# Fitting a nanobody to a bacterial pseudouridine synthase

A tryptophan sits on a strand of this bacterial pseudouridine synthase, offering its broad indole ring to a would-be partner. The surrounding site includes a tyrosine, a methionine, a loop with accessible backbone groups and a pair of aspartates. Our binder is a 123-residue nanobody aimed at this surface.

The target sequence: MTQPFSKKKPARKPAKSNGFFAKPRKKPQRPSRVASKPKEVKDPIIVLFNKPFDVLCQFTDEQGRKTLKDFIPIQEVYAAGRLDRDSEGLLLLTNDGKLQAQITEPKKKTFKTYWVQVEGAPSETDLEKLRTGVELKDGLTLPAKVNIMSNPAVWPRNPPIRERANIPTTWLTIEICEGRNRQVRRMTANIGFPTLRLIRYKIGQWSLDDLPNGQYRKLDMGGKNG

The starting nanobody: QVQLQESGGGLVQAGGSLRLSCAASERTFTFIRMGWFRQAPGREREFLAQINNFTDTTYYAESVKDRTTISRDNAKNTVYLEMNNLNADDTGIYFCAASRSIRRLSLETVDYWGQGTQVTVSS

This is the structural model for those sequences.
């Protein structure tokens, strides 16, 4: 479904010209309770980005660390949600404030799927604790879908994870509808299996399918692709 | 050890339908993608259909998309291929395939092949 994109800078819209001082007066002609916005972005887009490890989820950094600017040349887009610097995988960006609000709306309880490499070999009994909920400092987690997965054929992490001799690692899928700070890491640590690597594979309808690490894909929201 | 076990092959009348199944020895979420290829005598294996085990998104070869359905059983580690309106060109060995890749199934990206099951279409 998704096509590869070349990097391309979107044109910035110029600011409206510039008269100050004449504050708008009331417009009494037709009071309306219907939310109508004549200033909507004409060409709304969503950008899917496969964020590498150690890339900040922002476009600037005074300390010179890697940021989204190093990977996404499209202008006037901004992140719709967050992904930790030490996490990898799917980040959504958009040029449209309405899309951003829809994507990040907590009430929608959008499911996210993570691929998680943990230290150790959790049993089904261990995983059931994640499925039913674990008590974190900020409260009991909501139920989650959790399964063991075969090692995914993904890009190498740079730098590699640290592995201890004679301790296996296990890949899990964890699907949650919450977005608490470092939640997946805290969940796996809580049951005794610390997270070594975390990849967000899917947010709602969008995924990393056919999207290499460090690459992005631009979707025109005027199209009929799902 | 990962093993893929196809079943449902055999002799089918032209105009009829087939339903193949493929059981994987691992859990359903072990593979990112599962799908089907086929090989007629003297030809290379050709892609037919795939399903993504995380998104349930399906993709079909253009030549068969109008008469083919791939599905999976949510509770089992099994993928199915249904194909209708069979003709002699559908004769061949049908292979289950599985991949751990985020890339589309192809001869390059398949990690595991089944043994294959023969389908023979007679008039």
């Amino acid at each position: 479904m998704t096509q590869p994109f070349s990097k391309k800078k979107p044109a910035r819209k110029p600011a409206k010209s510039n008269g100050f001082f004449a504050k708008p007066r009331k417009k009494p002609q037709r009071p309306s309770r219907v939310a109508s916005k004549p200033k909507e972005v004409k060409d709304p887009i969503i950008v899917l980005f496969n964020k590498p490890f150690d890339v900040l989820c922002q476009f600037t950094d005074e300390q010179g660390r890697k940021t989204l600017k190093d990977f996404i040349p499209i202008q006037e887009v901004y992140a719709a949600g967050r992904l930790d610097r030490d996490s990898e995988g799917l980040l959504l960006l958009t040029n449209d404030g309405k899309l951003q609000a829809q994507i990040t709306e907590p009430k929608k309880k959008t499911f996210k799927t993570y691929w998680v490499q943990v230290e150790g070999a959790p049993s089904e009994t261990d995983l059931e604790k994640l499925r039913t909920g674990v008590e974190l400092k900020d409260g009991l987690t909501l139920p989650a879908k959790v399964n063991i997965m075969s090692n995914p054929a993904v890009w190498p992490r740079n730098p590699p994870i640290r592995e201890r001799a004679n301790i296996p690692t296990t890949w899990l899928t964890i699907e949650i509808c919450e977005g608490r700070n470092r939640q997946v890491r805290r969940m796996t640590a809580n049951i005794g299996f610390p997270t070594l690597r975390l990849i967000r594979y899917k947010i709602g309808q969008w995924s990393l399918d056919d999207l290499p690490n460090g690459q992005y894909r631009k979707l025109d929201m005027g199209g009929k692709n799902g | 050890q990962v093993q893929l076990q196809e079943s449902g092959g055999g002799l089918v009348q032209a105009g009829g339908s087939l339903r193949l199944s493929c059981a994987a020895s691992e859990r359903t979420f072990t593979f990112i993608r599962m799908g089907w290829f086929r090989q007629a005598p003297g030809r290379e294996r050709e892609f037919l259909a795939q399903i993504n085990n995380f998104t349930d998104t399906t993709y079909y070869a253009e030549s068969v998309k109008d008469r083919t359905t791939i599905s999976r059983d949510n509770a089992k580690n099994t993928v199915y291929l249904e194909m209708n309106n069979l003709n002699a060109d559908d004769t061949g060995i049908y292979f289950c395939a599985a991949s751990r890749s985020i890339r589309r199934l192809s001869l390059e990206t398949v990690d595991y092949w089944g043994q294959g099951t023969q389908v023979t279409v007679s008039s």

Every structure and every effect on binding here is a prediction model's presumably reasonable guess, not a measurement. A script picks each edit and applies it to the best design so far, which we call the reference. Residues are numbered sequentially along each chain, without any antibody numbering scheme.

At the start, all three binding loops of the nanobody meet the target. In CDR1, I32 rests on the tryptophan, target W115. In CDR2, F54 lies against target W115, Y201 and their neighbors. CDR3 reaches between two target loops, one around P152 and the other carrying D209 and D210.

## Around target K202 and the P152 loop

The first candidate is T55G, and its predicted effect on binding is strongly unfavorable. In the reference, T55 of CDR2 leans against target K202. With glycine there, the nanobody can no longer be placed on the target with confidence. Glycine removes the side chain and frees the backbone, so the cost could come from lost packing, a floppier loop or both.

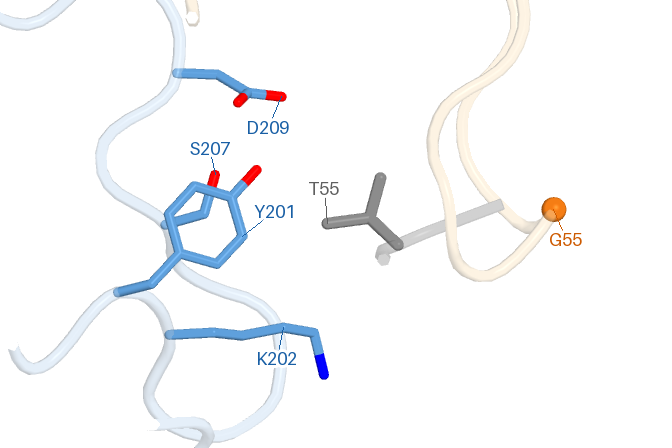
T55G laid onto the earlier design's pose, with the old side chain in gray, the new residue in orange and target Y201, K202, S207 and D209 in blue. Only one of the repeated predictions is pictured each time, with dashes for its possible hydrogen bonds; only those that persist from model to model count as bonds in the text.

With R100K, predicted binding drops sharply. R100 in CDR3 lies against target S150 and P152, hydrogen bonds to the backbone of N151 and pairs its own backbone with that of A153. The lysine version has no reliable pose. Since lysine keeps the charge, a positive charge alone seems not to be what this position supplies.

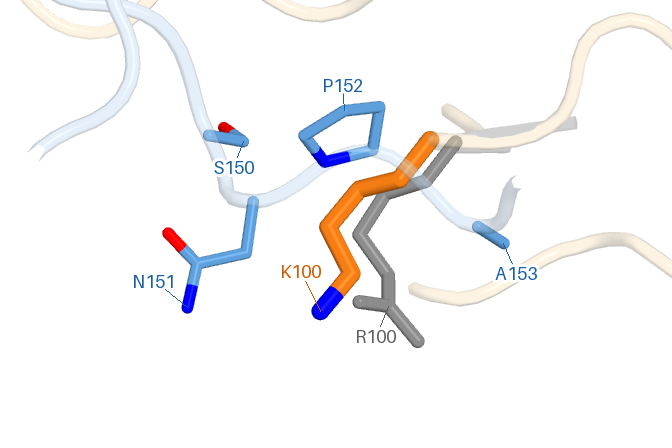
R100K beside target S150, N151, P152 and A153.

The modelled grip of the S101I candidate loosens. S101 in CDR3 only grazes target A153, whereas isoleucine packs against it. Binder R33 also gains a salt bridge to target D210, and binder R104 settles against the same aspartate. These added contacts do not explain the loss, and the starting design remains the reference.

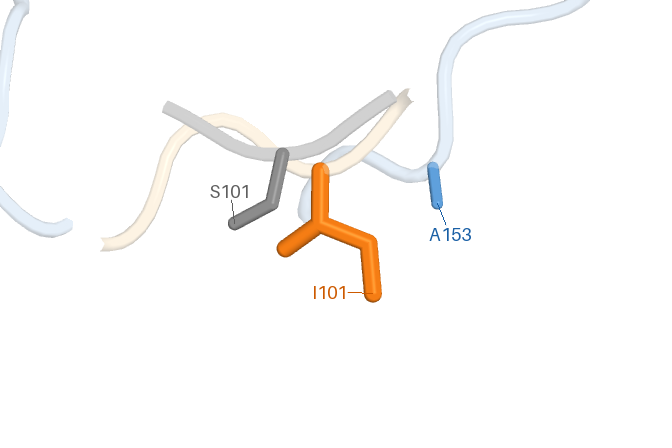
S101I next to target A153.

For F29W, the computed consequence for complex formation is no real difference. F29 in CDR1 brushes target I148, M149 and S150, while the larger tryptophan rests on N147. Elsewhere, binder R104 picks up packing against target D210. The ring may simply be trading one peripheral contact for another, and the edit is not kept.

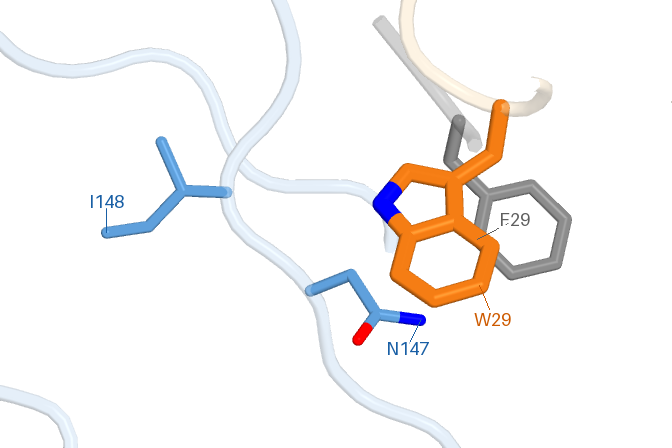
F29W with target N147 and I148.

## CDR2 on the target's strands

The prediction for T55S is unfavorable. Serine gives up threonine's packing against target K202 and hydrogen bonds to target D209 instead. Other contacts appear too: binder T57 hydrogen bonds to D209, binder R33 forms a salt bridge with target D210, and binder I102 meets target W155. Both serine and glycine lack threonine's methyl group and both do worse, which suggests that its packing, or the loop shape its branch encourages, matters more than these extra bonds.

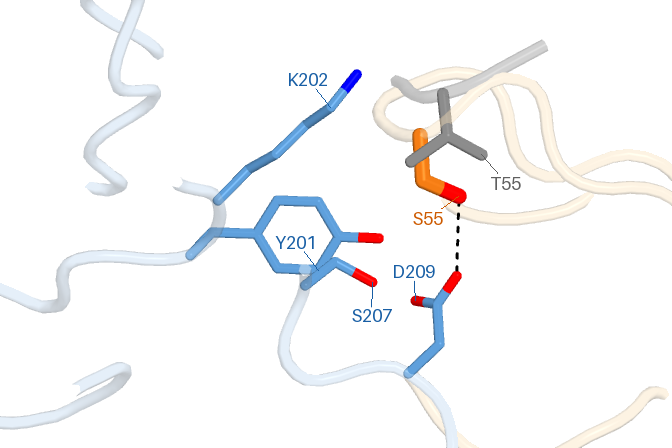
T55S among target Y201, K202, S207 and D209.

Binding is predicted to fall steeply with F54L. The CDR2 phenylalanine spans target T113, W115, M149, T173 and Y201, and the leucine candidate finds no dependable placement. Leucine is still hydrophobic, so the likely requirement is more specific: a wide, flat ring that can cover this partly aromatic patch. The reference keeps both T55 and F54.

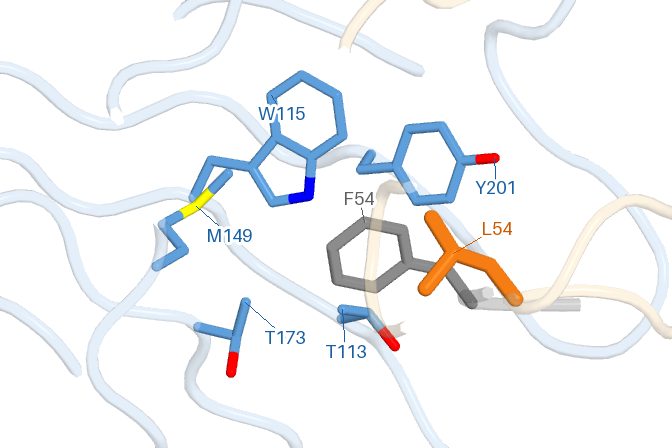
F54L with target T113, W115, M149, T173 and Y201.

## CDR3 between two target loops

The R104N candidate is expected to hold the target less tightly. Binder R104 uses its backbone to hydrogen bond to target D210, while asparagine makes only glancing contact there. A side-chain edit can thus cost a backbone bond, perhaps because arginine's positive charge helps draw this stretch toward the acidic loop. Arginine stays.

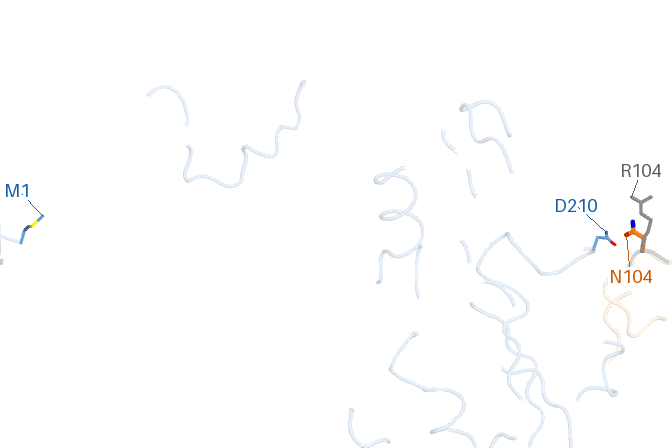
R104N with target D210 and M1.

R100L brings a predicted loss in complex formation. Leucine preserves the packing against target S150 and P152 and the backbone pairing with A153, but it cannot make arginine's hydrogen bond to N151. Farther away, binder F54 loses target M149, although binder I102 gains target W155 and Y201 and binder R104 packs against target D210. With so much shifting, the loss is hard to assign to one contact. The edit is dropped.

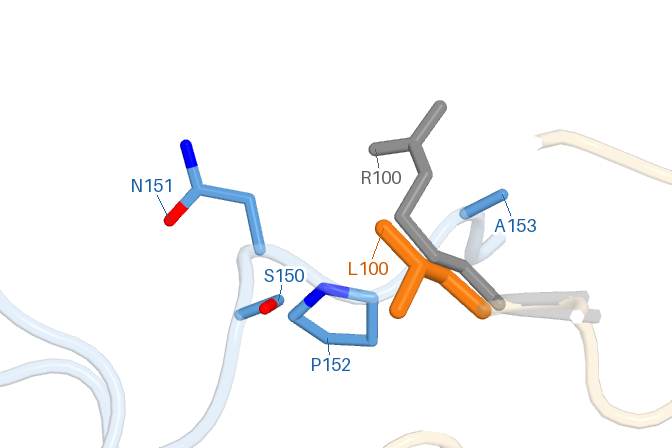
R100L beside target S150, N151, P152 and A153.

For R103Y, the computed call on binding is favorable. R103 in CDR3 hardly reaches target D210, despite their opposite charges. Tyrosine packs against both D210 and target P212. Aromatic rings often sit well against proline, and that fit plausibly gives a mostly idle position something to do. The R103Y candidate becomes the reference.

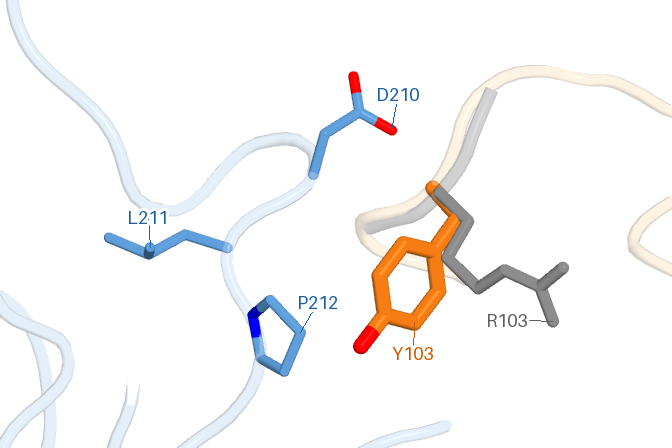
R103Y alongside target D210, L211 and P212.

Add R104Y, and predicted binding goes down. In the new reference, binder R104 makes a salt bridge to target D210 as well as its backbone hydrogen bond. Tyrosine packs against the aspartate but makes neither bond. Together with the asparagine result, this suggests that position 104 puts its charge to use in a way position 103 does not. R104 is retained.

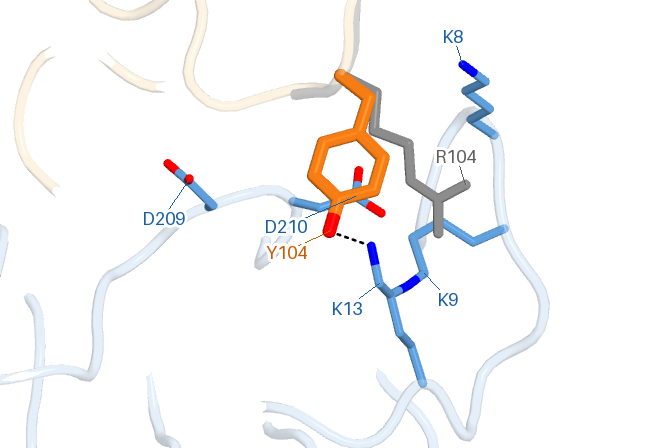
R104Y, with the old binder laid onto the new pose, near target D209, D210, K8, K9 and K13.

## The W115 patch and its neighboring loop

With I32E, the modelled grip loosens dramatically. I32 in CDR1 sits on target W115, and replacing it with glutamate leaves the pose uncertain. The probable trouble is that a carboxylate must shed water to lie against the indole face and gets little in return. The edit is discarded.

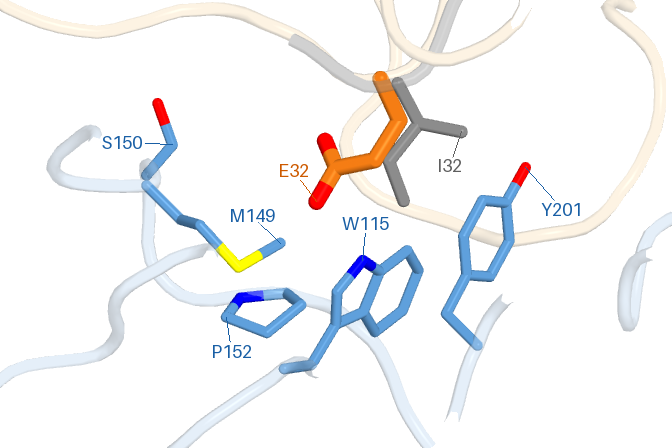
I32E with target W115, M149, S150, P152 and Y201.

T30S makes essentially no difference to predicted complex formation. In the reference, T30 of CDR1 touches target M149 and forms a backbone-to-backbone hydrogen bond with S150. Serine loses the methionine contact but still hydrogen bonds to S150. The methyl group looks more dispensable here than at binder position 55, but with nothing gained, T30 stays.

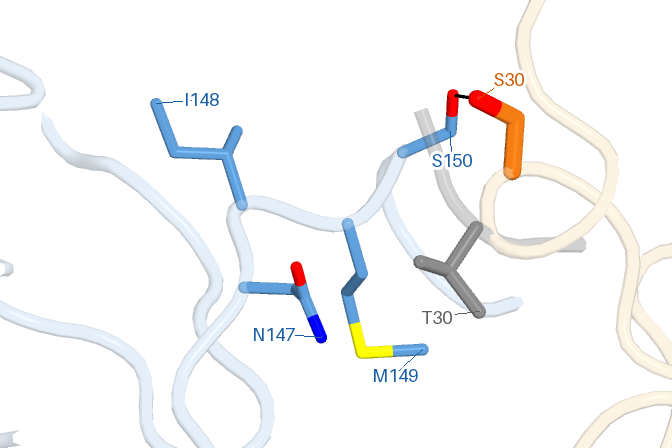
T30S along target N147, I148, M149 and S150.

F54V is judged unfavorable for modelled binding. Binder F54 covers target W115, M149, T173 and Y201 in this reference, and valine reaches only Y201. That again points to the value of the ring, which we keep. The penalty is milder than leucine's, though the two are compared with different references, so it would be unsafe to read a size rule into them.

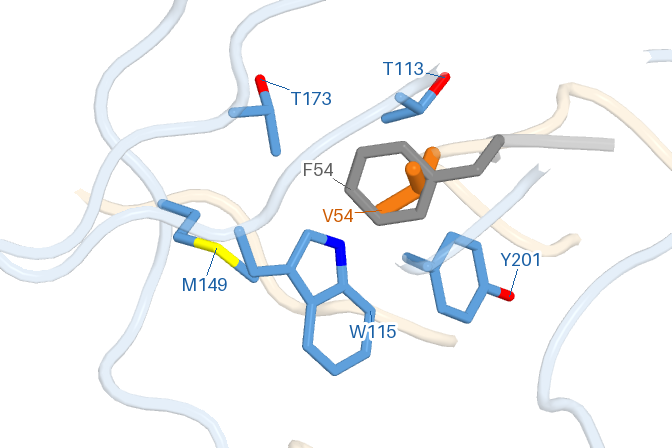
F54V with target T113, W115, M149, T173 and Y201.

Predicted binding stays about where it is with R100I. Isoleucine keeps both the packing and the backbone pairing with target A153, but gives up arginine's contacts with target S150, N151 and P152. CDR1 may compensate, as F29 now rests on target S150 and I32 on target M149. So neither the charge nor the N151 bond appears essential, at least with binder Y103 present. The contacts do not settle why isoleucine is tolerated when lysine and leucine fare worse. The reference keeps R100.

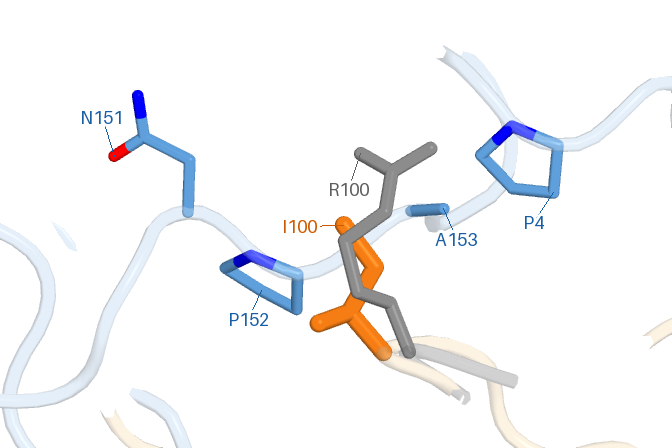
R100I, with the old binder laid onto the new pose, near target N151, P152, A153 and P4.

## The rim at target Q205 and A153

The predicted grip of the T57R candidate tightens. T57 in CDR2 has no consistent partner on the target, while arginine hydrogen bonds to the backbone of target Q205. Its length probably lets it cross a gap that threonine cannot, and its guanidinium group is a good donor for a backbone carbonyl. T57R joins R103Y in the reference.

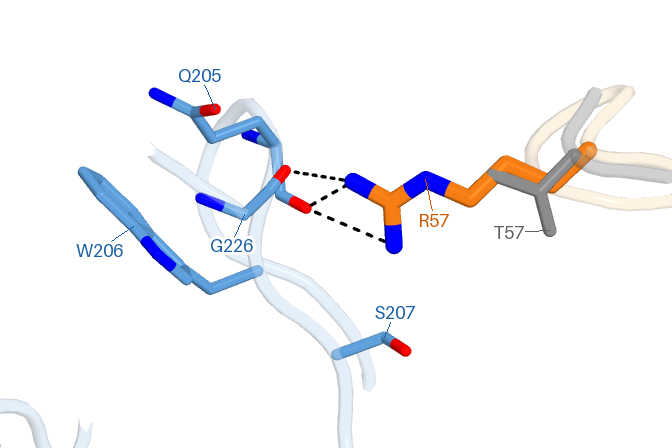
T57R with target Q205, W206, S207 and G226.

For S101M, the computed consequence is a gain in complex formation. Methionine, like serine, only skims target A153, so the local contacts offer no explanation. The changes lie elsewhere: binder F29 packs against target S150, and binder R33 adds a salt bridge to target D210. That bridge also appears with the unfavorable S101I, so it is unlikely to be the whole story. An unbranched side chain may suit the shape of CDR3 better than isoleucine does, although the two edits are made on different references. S101M is carried forward.

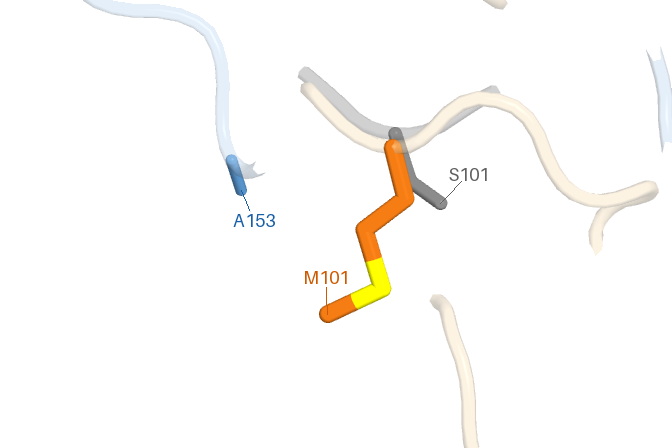
S101M next to target A153.

## CDR1 against the indole

The predicted effect of I32V on binding is neutral. Valine is one carbon smaller than isoleucine and still rests on target W115, while binder I102 gains contact with target W155 and Y201. Set beside the glutamate result, this suggests that nonpolar character matters more at position 32 than exact size. The reference keeps I32.

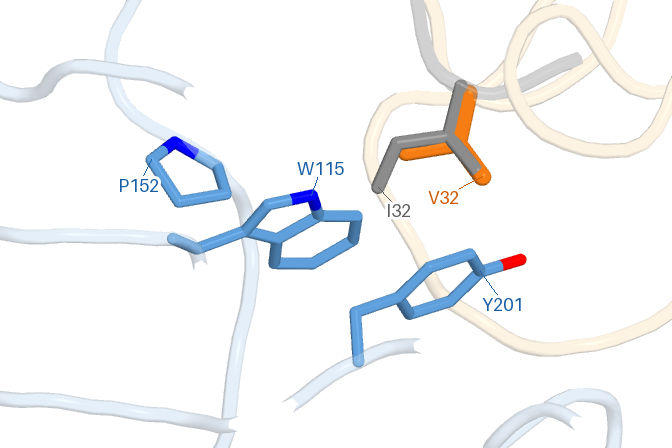
I32V with target W115, P152 and Y201.

## The whole interface

The best design is T57R/S101M/R103Y. It is predicted to bind far better than the starting nanobody, and its interface is modelled with confidence.

Its sequence: QVQLQESGGGLVQAGGSLRLSCAASERTFTFIRMGWFRQAPGREREFLAQINNFTDRTYYAESVKDRTTISRDNAKNTVYLEMNNLNADDTGIYFCAASRMIYRLSLETVDYWGQGTQVTVSS

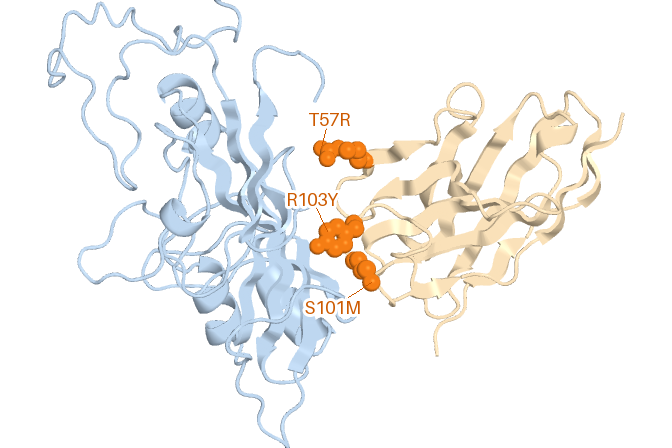
The final complex, with the target in pale blue, the binder in pale orange and the side chains of T57R/S101M/R103Y as orange spheres.

The predictions favor a binder that covers target W115 with nonpolar side chains. That means phenylalanine at binder position 54, where it also reaches target M149, T173 and Y201, and isoleucine or valine at position 32. Binder I102, which no candidate edits, adds packing against target W115 and L208. Beside this core, threonine is preferred at binder position 55, against target K202.

At the target's acidic loop, the predictions favor hydrogen bond donors and well-placed positive charge. Binder R104 holds target D210 through its backbone and does better than either uncharged replacement. Binder R33 forms salt bridges with target D209 and D210, and binder N52 hydrogen bonds to target Y201 and D209, though neither position is tested by an edit. Along the target's other loop, binder T30 and R100 make backbone hydrogen bonds to S150 and A153, with serine tolerated at 30 and isoleucine at 100.

The predicted gains all come from binder positions that start with little or no contact: a tyrosine at 103 against target P212, an arginine at 57 reaching target Q205, and a methionine at 101 whose benefit seems indirect. The binder edits to avoid are an acidic residue at 32, a smaller aliphatic side chain at 54, glycine or serine at 55, lysine or leucine at 100, isoleucine at 101, and asparagine or tyrosine at 104. Even swaps that look conservative, such as F54L and R100K, can carry a large predicted cost on this surface.